Client: The target is a carboxypeptidase regulatory-like domain-containing protein from Blastopirellula.

Target sequence: MARYGLLLLFSFLLTAVGCSPDGPPIAEVAGQVLLDGKPLPEAEVTFQPVSGRPSVGTTDPDGRFEVHYSATRKGALVGDHSVRISTYQAPHPIGPNGEMSSLKKEVVPHRYNRDTELTQTVESWGNNFVFELQSK

Starting minibinder sequence: QNPYFPYTYRETKELIEALKRMVKEAEERGDKRLAKILKIQLAEPEFDLYIMEKYGYIPPDEQEELQ

The two are predicted to dock like this:
Amino acid sequence: MARYGLLLLFSFLLTAVGCSPDGPPIAEVAGQVLLDGKPLPEAEVTFQPVSGRPSVGTTDPDGRFEVHYSATRKGALVGDHSVRISTYQAPHPIGPNGEMSSLKKEVVPHRYNRDTELTQTVESWGNNFVFELQSK
Amino acid sequence: QNPYFPYTYRETKELIEALKRMVKEAEERGDKRLAKILKIQLAEPEFDLYIMEKYGYIPPDEQEELQ
């Protein structure tokens, strides 16, 4: 057990040091989310490629976001994506004494998350997307 | 082999549990430097686990174990 933990840490660090030239093409993606013309904070933005794992990010108070492919790799796979934007957050533990976060309500229509109609193509560079959503 | 993740769902959970145990042990000894290094190592598997659980990248047999 201890040997696996140490070896895994060492191997994990080595594999995280650099990307192989043959790794998936990943490009940085940033942008802004507006709902009814106003910045939408604390929304999770998901870029789900046709094939491969998604990249996710969360909007700041100005509704701006950057997505991450992994904890240490910014960006999303180059190619076509479906995009989901959601503010829902279930209560979850936030402290050692069983303290729970408050429920965050969904304020984004299902056509932008569960049944998303949003699509974007991620290019090798220049990926700055503004999503102008309507609550209807 | 899963082209999306370096480890399976089960392996990722086991790695996280092992790292958390090592952090706790380091903190109990007062080894703050080691505890900090180990917490940094948690970032990648915890992110991967979040993606697997939220977006359904869990093999069916492992999903039954969750229930």

Consultant: All structures and outcomes here are computed predictions, untested by experiment.

Client: Does swapping binder Ala43 to Phe and Glu44 to Pro raise, lower or preserve binding?

Consultant: It lowers predicted binding against the starting design, our reference. In the second helix, Ala43 grazes target Ala71, while Glu44 hydrogen-bonds to target Ser70 and Thr72. The new design has no reliable placement. Proline cannot make those bonds and may distort the helix, though the bulky phenylalanine could also contribute.

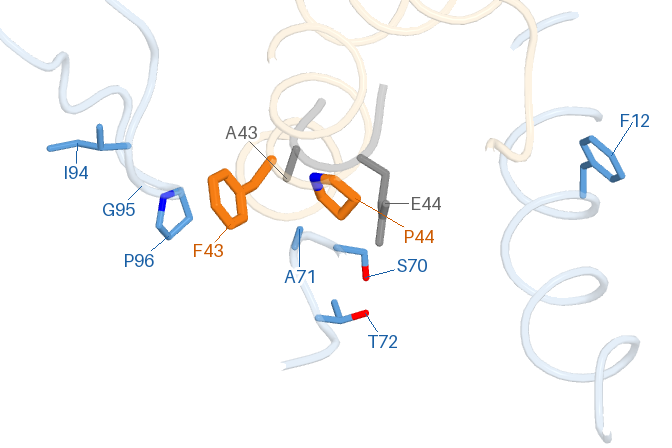
Ala43 to Phe and Glu44 to Pro near target Ser70, Ala71 and Thr72, with old side chains gray, new ones orange and target residues blue. These views use one predicted model apiece and draw its polar contacts as dashes; only those that persist from model to model count as bonds in the text.

Client: Do Gln1 to Asn and Glu11 to Gln hurt binding?

Consultant: No, predicted binding is essentially unchanged. Position 1, in the opening loop, and position 11, in the first helix, make no lasting target contact before or after. The reference stays.

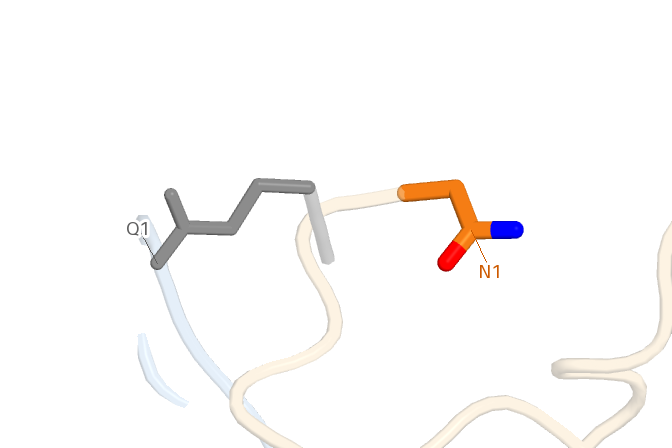
Gln1 to Asn, with the old binder overlaid on the new pose and no target residue close enough to draw.

Client: What is expected from Gln1 to Asn alone?

Consultant: Probably unchanged binding. The swap shortens an amide side chain that stays off the target either way, and it is not kept.

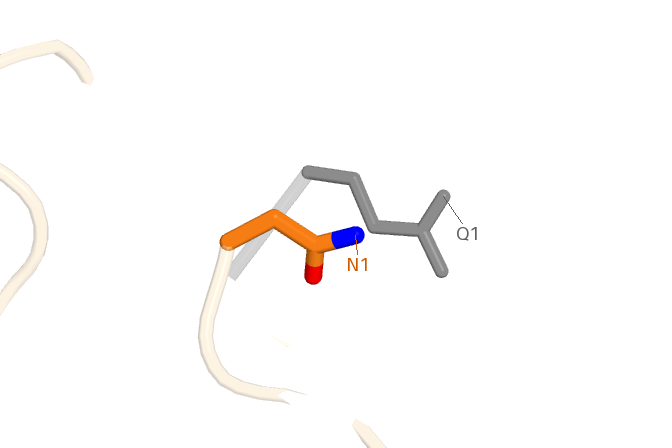
Gln1 to Asn, with no target residue near enough to show.

Client: Does the binder bind better with Gln41 to Glu?

Consultant: No, about the same in the prediction, so the reference stands. This second-helix position loses its packing against target Leu13. The binder shifts, its Tyr4 backbone bonding to target Arg53 and its Tyr57 meeting target Gly52, which may offset the loss.

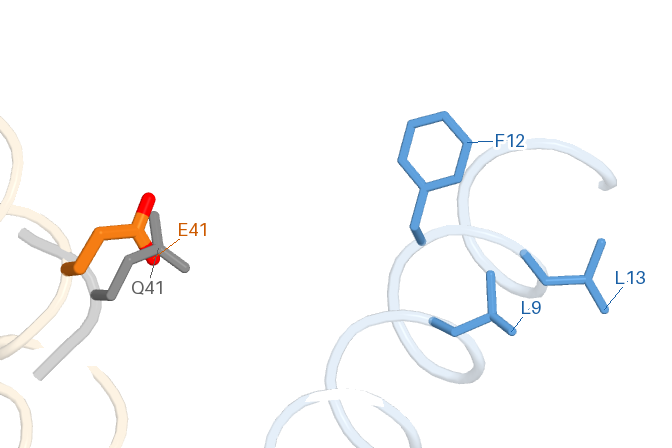
Gln41 to Glu beside target Leu9, Phe12 and Leu13.

Client: After Gln1 to Asn and Pro59 to Ser, does binding go down?

Consultant: No, it is predicted to go up, and this becomes the reference. Since Asn1 alone makes little difference, Ser59 in the closing loop seems responsible, alone or with Asn1. Neither position holds the target before or after, so contacts do not explain the gain.

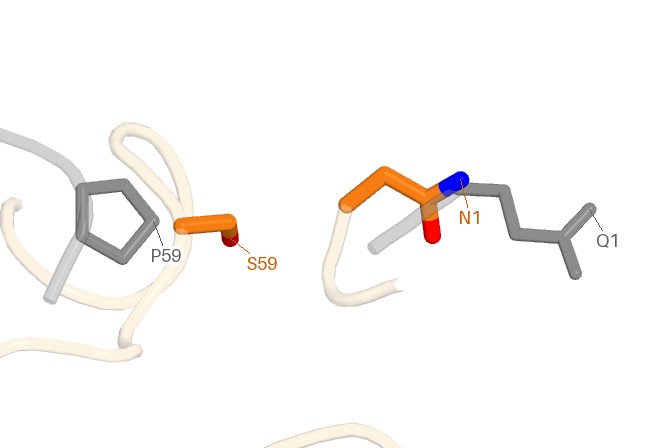
Gln1 to Asn and Pro59 to Ser, with no target residue within drawing range.

Client: Is binding raised, lowered or preserved by Tyr4 to Glu?

Consultant: Preserved, according to the prediction. Either side chain in this opening-loop position rests against target Gly52, suggesting the ring is dispensable. The pose moves, and binder Tyr57 loses its hydrogen bond to target Gln48. The reference keeps Tyr4.

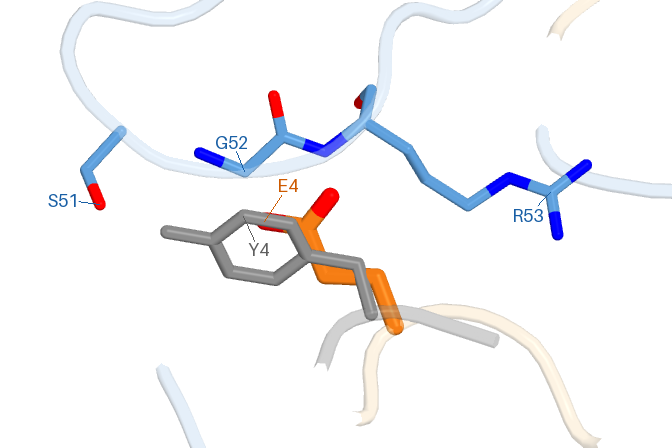
Tyr4 to Glu beside target Ser51, Gly52 and Arg53.

Client: Do Phe5 to Leu and Tyr7 to Trp hurt?

Consultant: Yes, they hurt predicted binding badly and are dropped. In the reference's opening loop, Phe5 lies against target Arg53, while Tyr7 packs against target Phe12 and bonds to its backbone. Afterward, the binder finds no convincing position. Leucine lacks the aromatic face that suits arginine, and tryptophan is bulkier and lacks tyrosine's hydroxyl, so either could matter.

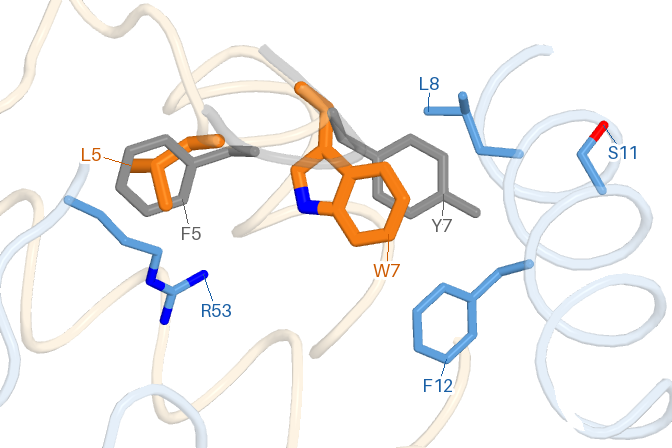
Phe5 to Leu and Tyr7 to Trp near target Phe12 and Arg53.

Client: What is the expected outcome of Glu11 to Tyr and Leu19 to Phe?

Consultant: Probably diminished binding, so neither is kept. Both sit in the first helix. Position 11 loses its faint touch on target Leu8, and position 19 moves from target Leu9 to Phe10 as the pose shifts. The larger rings may fit poorly along this greasy stretch, but their effects cannot be separated.

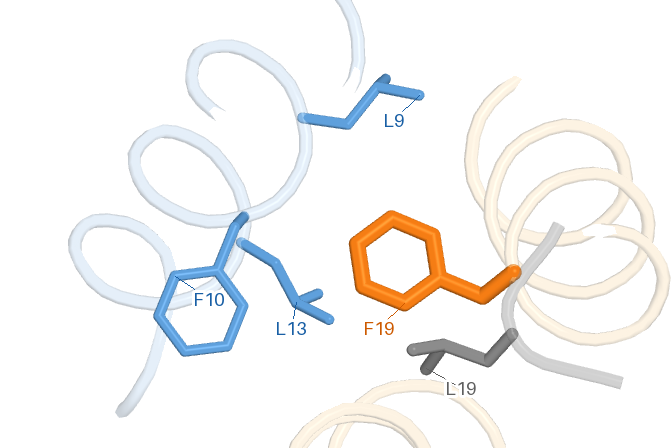
Leu19 to Phe near target Leu9, Phe10 and Leu13.

Client: Is binding better with Glu14 to Arg?

Consultant: No, modelled binding is about the same, and the reference stays. Glu14, in the first helix, only brushes target Leu8, and arginine makes no steady contact. Charge seems to matter little here.

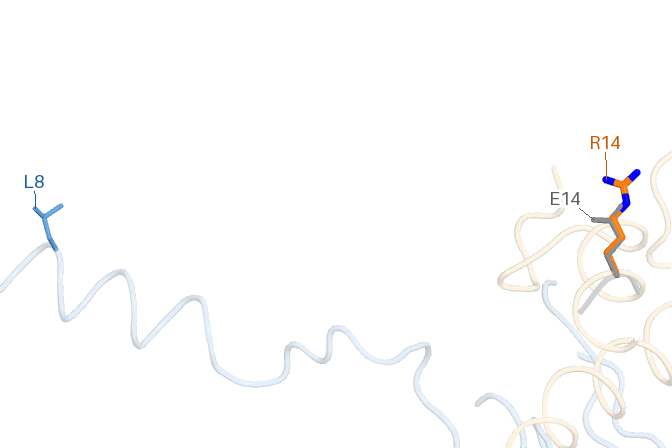
Glu14 to Arg near target Leu8.

Client: Does binding fall after Tyr4 to Ser and Glu44 to Arg?

Consultant: Yes, it falls sharply in the prediction, and both are discarded. Binder Tyr4 normally meets target Gly52, and binder Glu44 bonds to target Ser70 and Thr72, but this design has no dependable pose. Position 4 tolerates glutamate, so I suspect Arg44 more: it replaces a hydrogen-bond acceptor with a long, positive donor. Ser4 may still contribute.

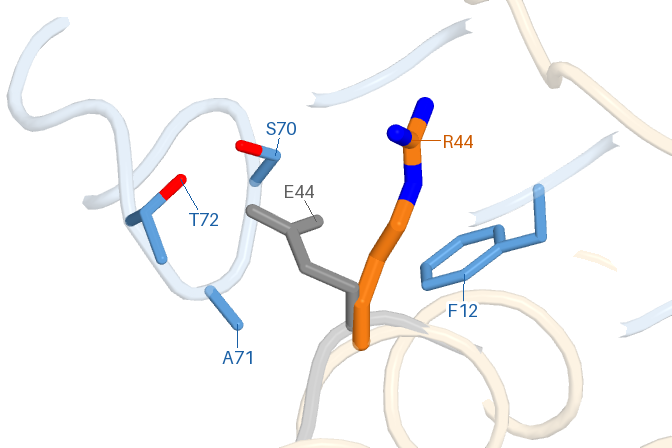
Glu44 to Arg, overlaid on the earlier pose beside target Ser70, Ala71 and Thr72.

Client: Do Phe47 to Leu and Tyr55 to Ile raise, lower or preserve binding?

Consultant: They lower predicted binding greatly, leaving the reference in place. Both are in the second helix. Leu47 keeps target Ser70 and Ala71 but loses Val56, His68 and Tyr69. Ile55 keeps target Pro54 but loses Val56 and the packing and hydrogen bond at Thr46. The binder shifts and picks up contacts elsewhere, but its Glu44 loses the side-chain bond to target Thr72, and its Tyr57 the bond to target Gln48. The smaller side chains probably cover this surface less well than rings.

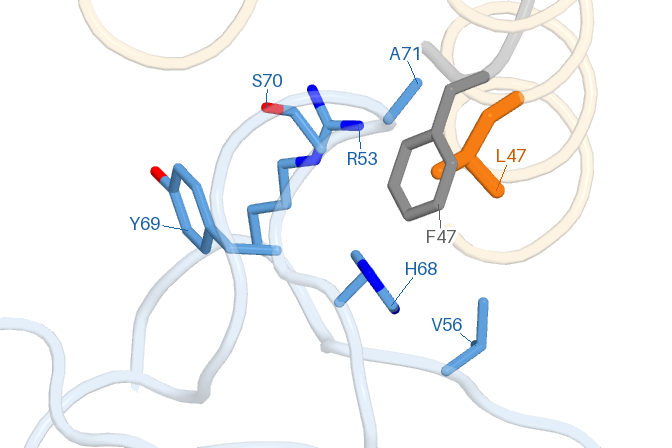
Phe47 to Leu near target Val56, His68, Tyr69, Ser70 and Ala71.

Client: Is binding hurt by Phe5 to Trp and Gln41 to Leu?

Consultant: Yes, severely in the prediction, so neither carries forward. Phe5 rests on target Arg53 and Gln41 skims target Leu13; with the swaps, the placement becomes uncertain. Tryptophan is aromatic too, so if position 5 is responsible, size or shape must also count. Leu41 cannot be ruled out.

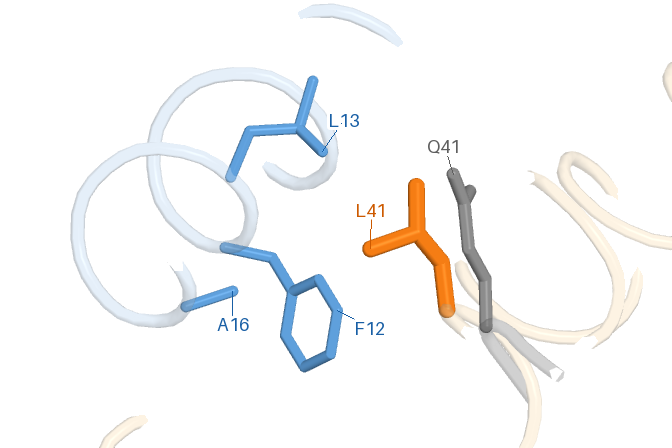
Gln41 to Leu near target Phe12, Leu13 and Ala16.

Client: What should I expect from Tyr7 to Arg, Pro45 to Ala and Tyr55 to Phe?

Consultant: Probably improved binding, and all three enter the reference. Phe55 keeps the packing against target Thr46, Pro54 and Val56 without the hydrogen bond to Thr46, suggesting the ring matters more than the hydroxyl. Arg7 and Ala45 give up contact with target Phe12, and binder Tyr57 loses its bond to target Gln48. Those losses do not explain a gain. Alanine may steady the second helix better than proline, but no swap is isolated.

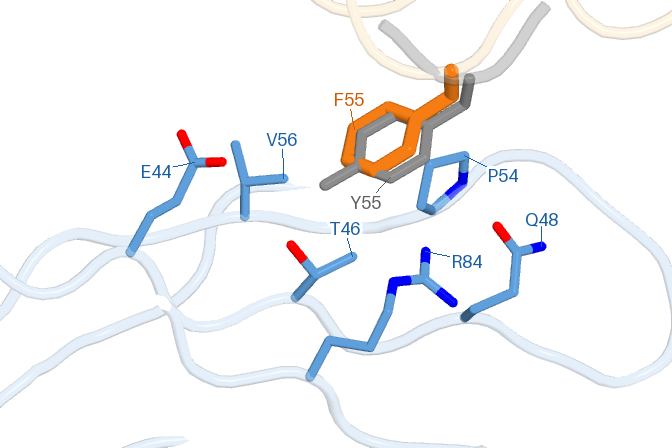
Tyr55 to Phe near target Thr46, Pro54 and Val56.

Client: Does it bind better with Phe5 to Asp and Tyr50 to Lys?

Consultant: No, predicted binding is far worse, and both are set aside. Phe5 packs against target Arg53, and Tyr50, in the second helix, hydrogen-bonds to the target's Glu44. Each new charge could in principle pair with that partner, yet no trustworthy pose emerges. Opposite charges apparently cannot stand in for both rings together.

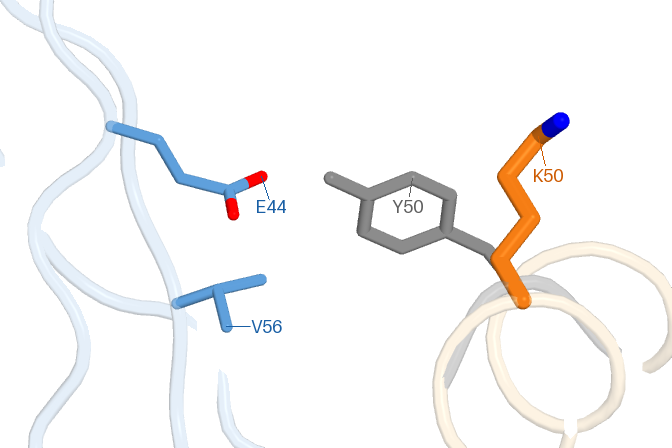
Tyr50 to Lys, overlaid on the earlier pose near target Glu44 and Val56.

Client: Does binding go down after Tyr57 to Val?

Consultant: Yes, steeply in the prediction, so Tyr57 stays. From the loop after the second helix, it packs against target Pro54, whereas valine holds no target contact. Aromatic rings stack well on proline, and valine is probably too short to reach. As a lone swap, this ties the loss to position 57.

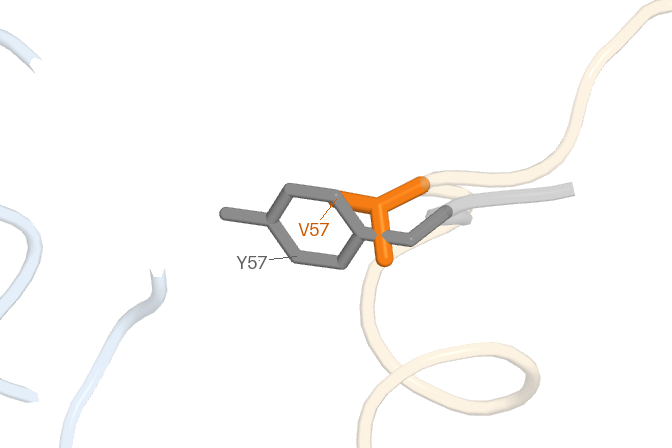
Tyr57 to Val, with the old binder overlaid on the new pose and no target residue close enough to draw.

Client: Does Phe47 to Tyr raise, lower or preserve binding?

Consultant: It raises predicted binding and becomes the reference. Tyr47 retains target Ser70 and Ala71 but leaves Val56, His68 and Tyr69. As the pose shifts, binder Pro3 packs against target Gly52 and makes backbone hydrogen bonds with target Arg53 and Tyr69. Binder Tyr50 loses its bond to target Glu44, and binder Ile51 leaves target Val56. Leu47 keeps the same neighbors without engaging Pro3, so the benefit may come from the new seating of the opening loop.

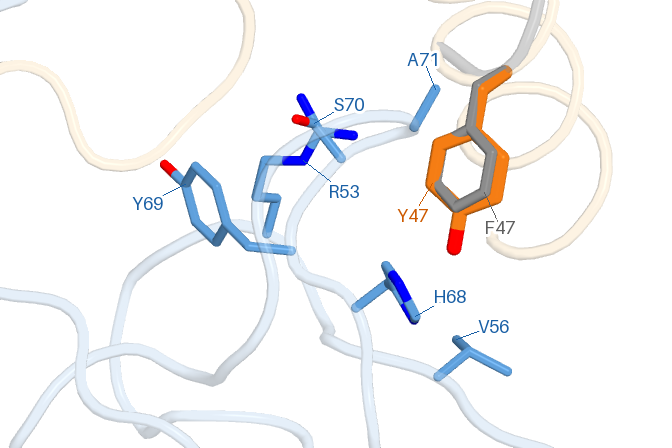
Phe47 to Tyr, with the old binder overlaid on the new pose near target Arg53, Val56, His68, Tyr69, Ser70 and Ala71.

Client: Do Glu25 to Asn, Glu44 to Gln and Asp48 to Ala hurt?

Consultant: Yes, predicted binding suffers heavily, with no credible pose, and the reference stays. Binder Glu25, in the first helix, is off the interface. But binder Glu44 bonds to target Ser70 and Thr72, and Asp48, a helical turn later, forms a salt bridge with target Arg53. Glutamine is a weaker acceptor and alanine cannot pair with arginine, so either or both probably account for the loss.

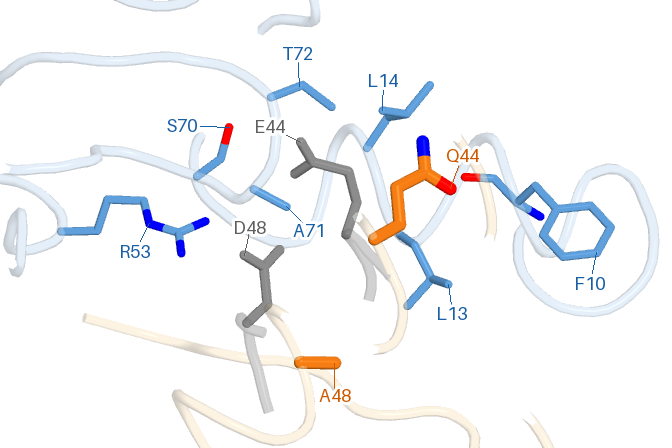
Glu44 to Gln and Asp48 to Ala near target Arg53, Ser70, Ala71 and Thr72.

Client: Which design is best overall?

Consultant: The one carrying Asn1, Arg7, Ala45, Tyr47, Phe55 and Ser59. Its predicted binding is far better than the start's, with a confidently modelled interface.

Final sequence: NNPYFPRTYRETKELIEALKRMVKEAEERGDKRLAKILKIQLAEAEYDLYIMEKFGYISPDEQEELQ

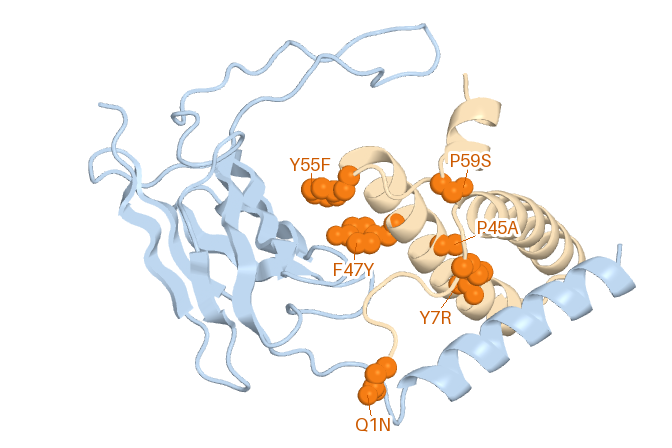
The final complex, with the target pale blue, the binder pale orange and side chains that differ from the start as orange spheres.

Client: What does this target want from a binder?

Consultant: The predictions favor a helix combining charged anchors with aromatic packing, helped by the loops. Binder Glu44 accepts hydrogen bonds from target Ser70 and Thr72, binder Asp48 pairs with target Arg53, and binder Lys54 with target Glu44. Binder Phe55 covers target Thr46, Pro54 and Val56, with Ile51 and Tyr57 also meeting Pro54. In the final pose, Tyr57 again bonds to target Gln48. Tyrosine is favored at binder position 47, against target Ser70 and Ala71, while binder Pro3, Tyr4 and Phe5 hold the target loop from Ser51 to Arg53.

The predictions argue against shrinking Tyr57, putting aliphatic residues at both 47 and 55, or replacing binder Glu44 or Phe5. Only the Tyr57 warning rests on a lone swap; the others come from combinations.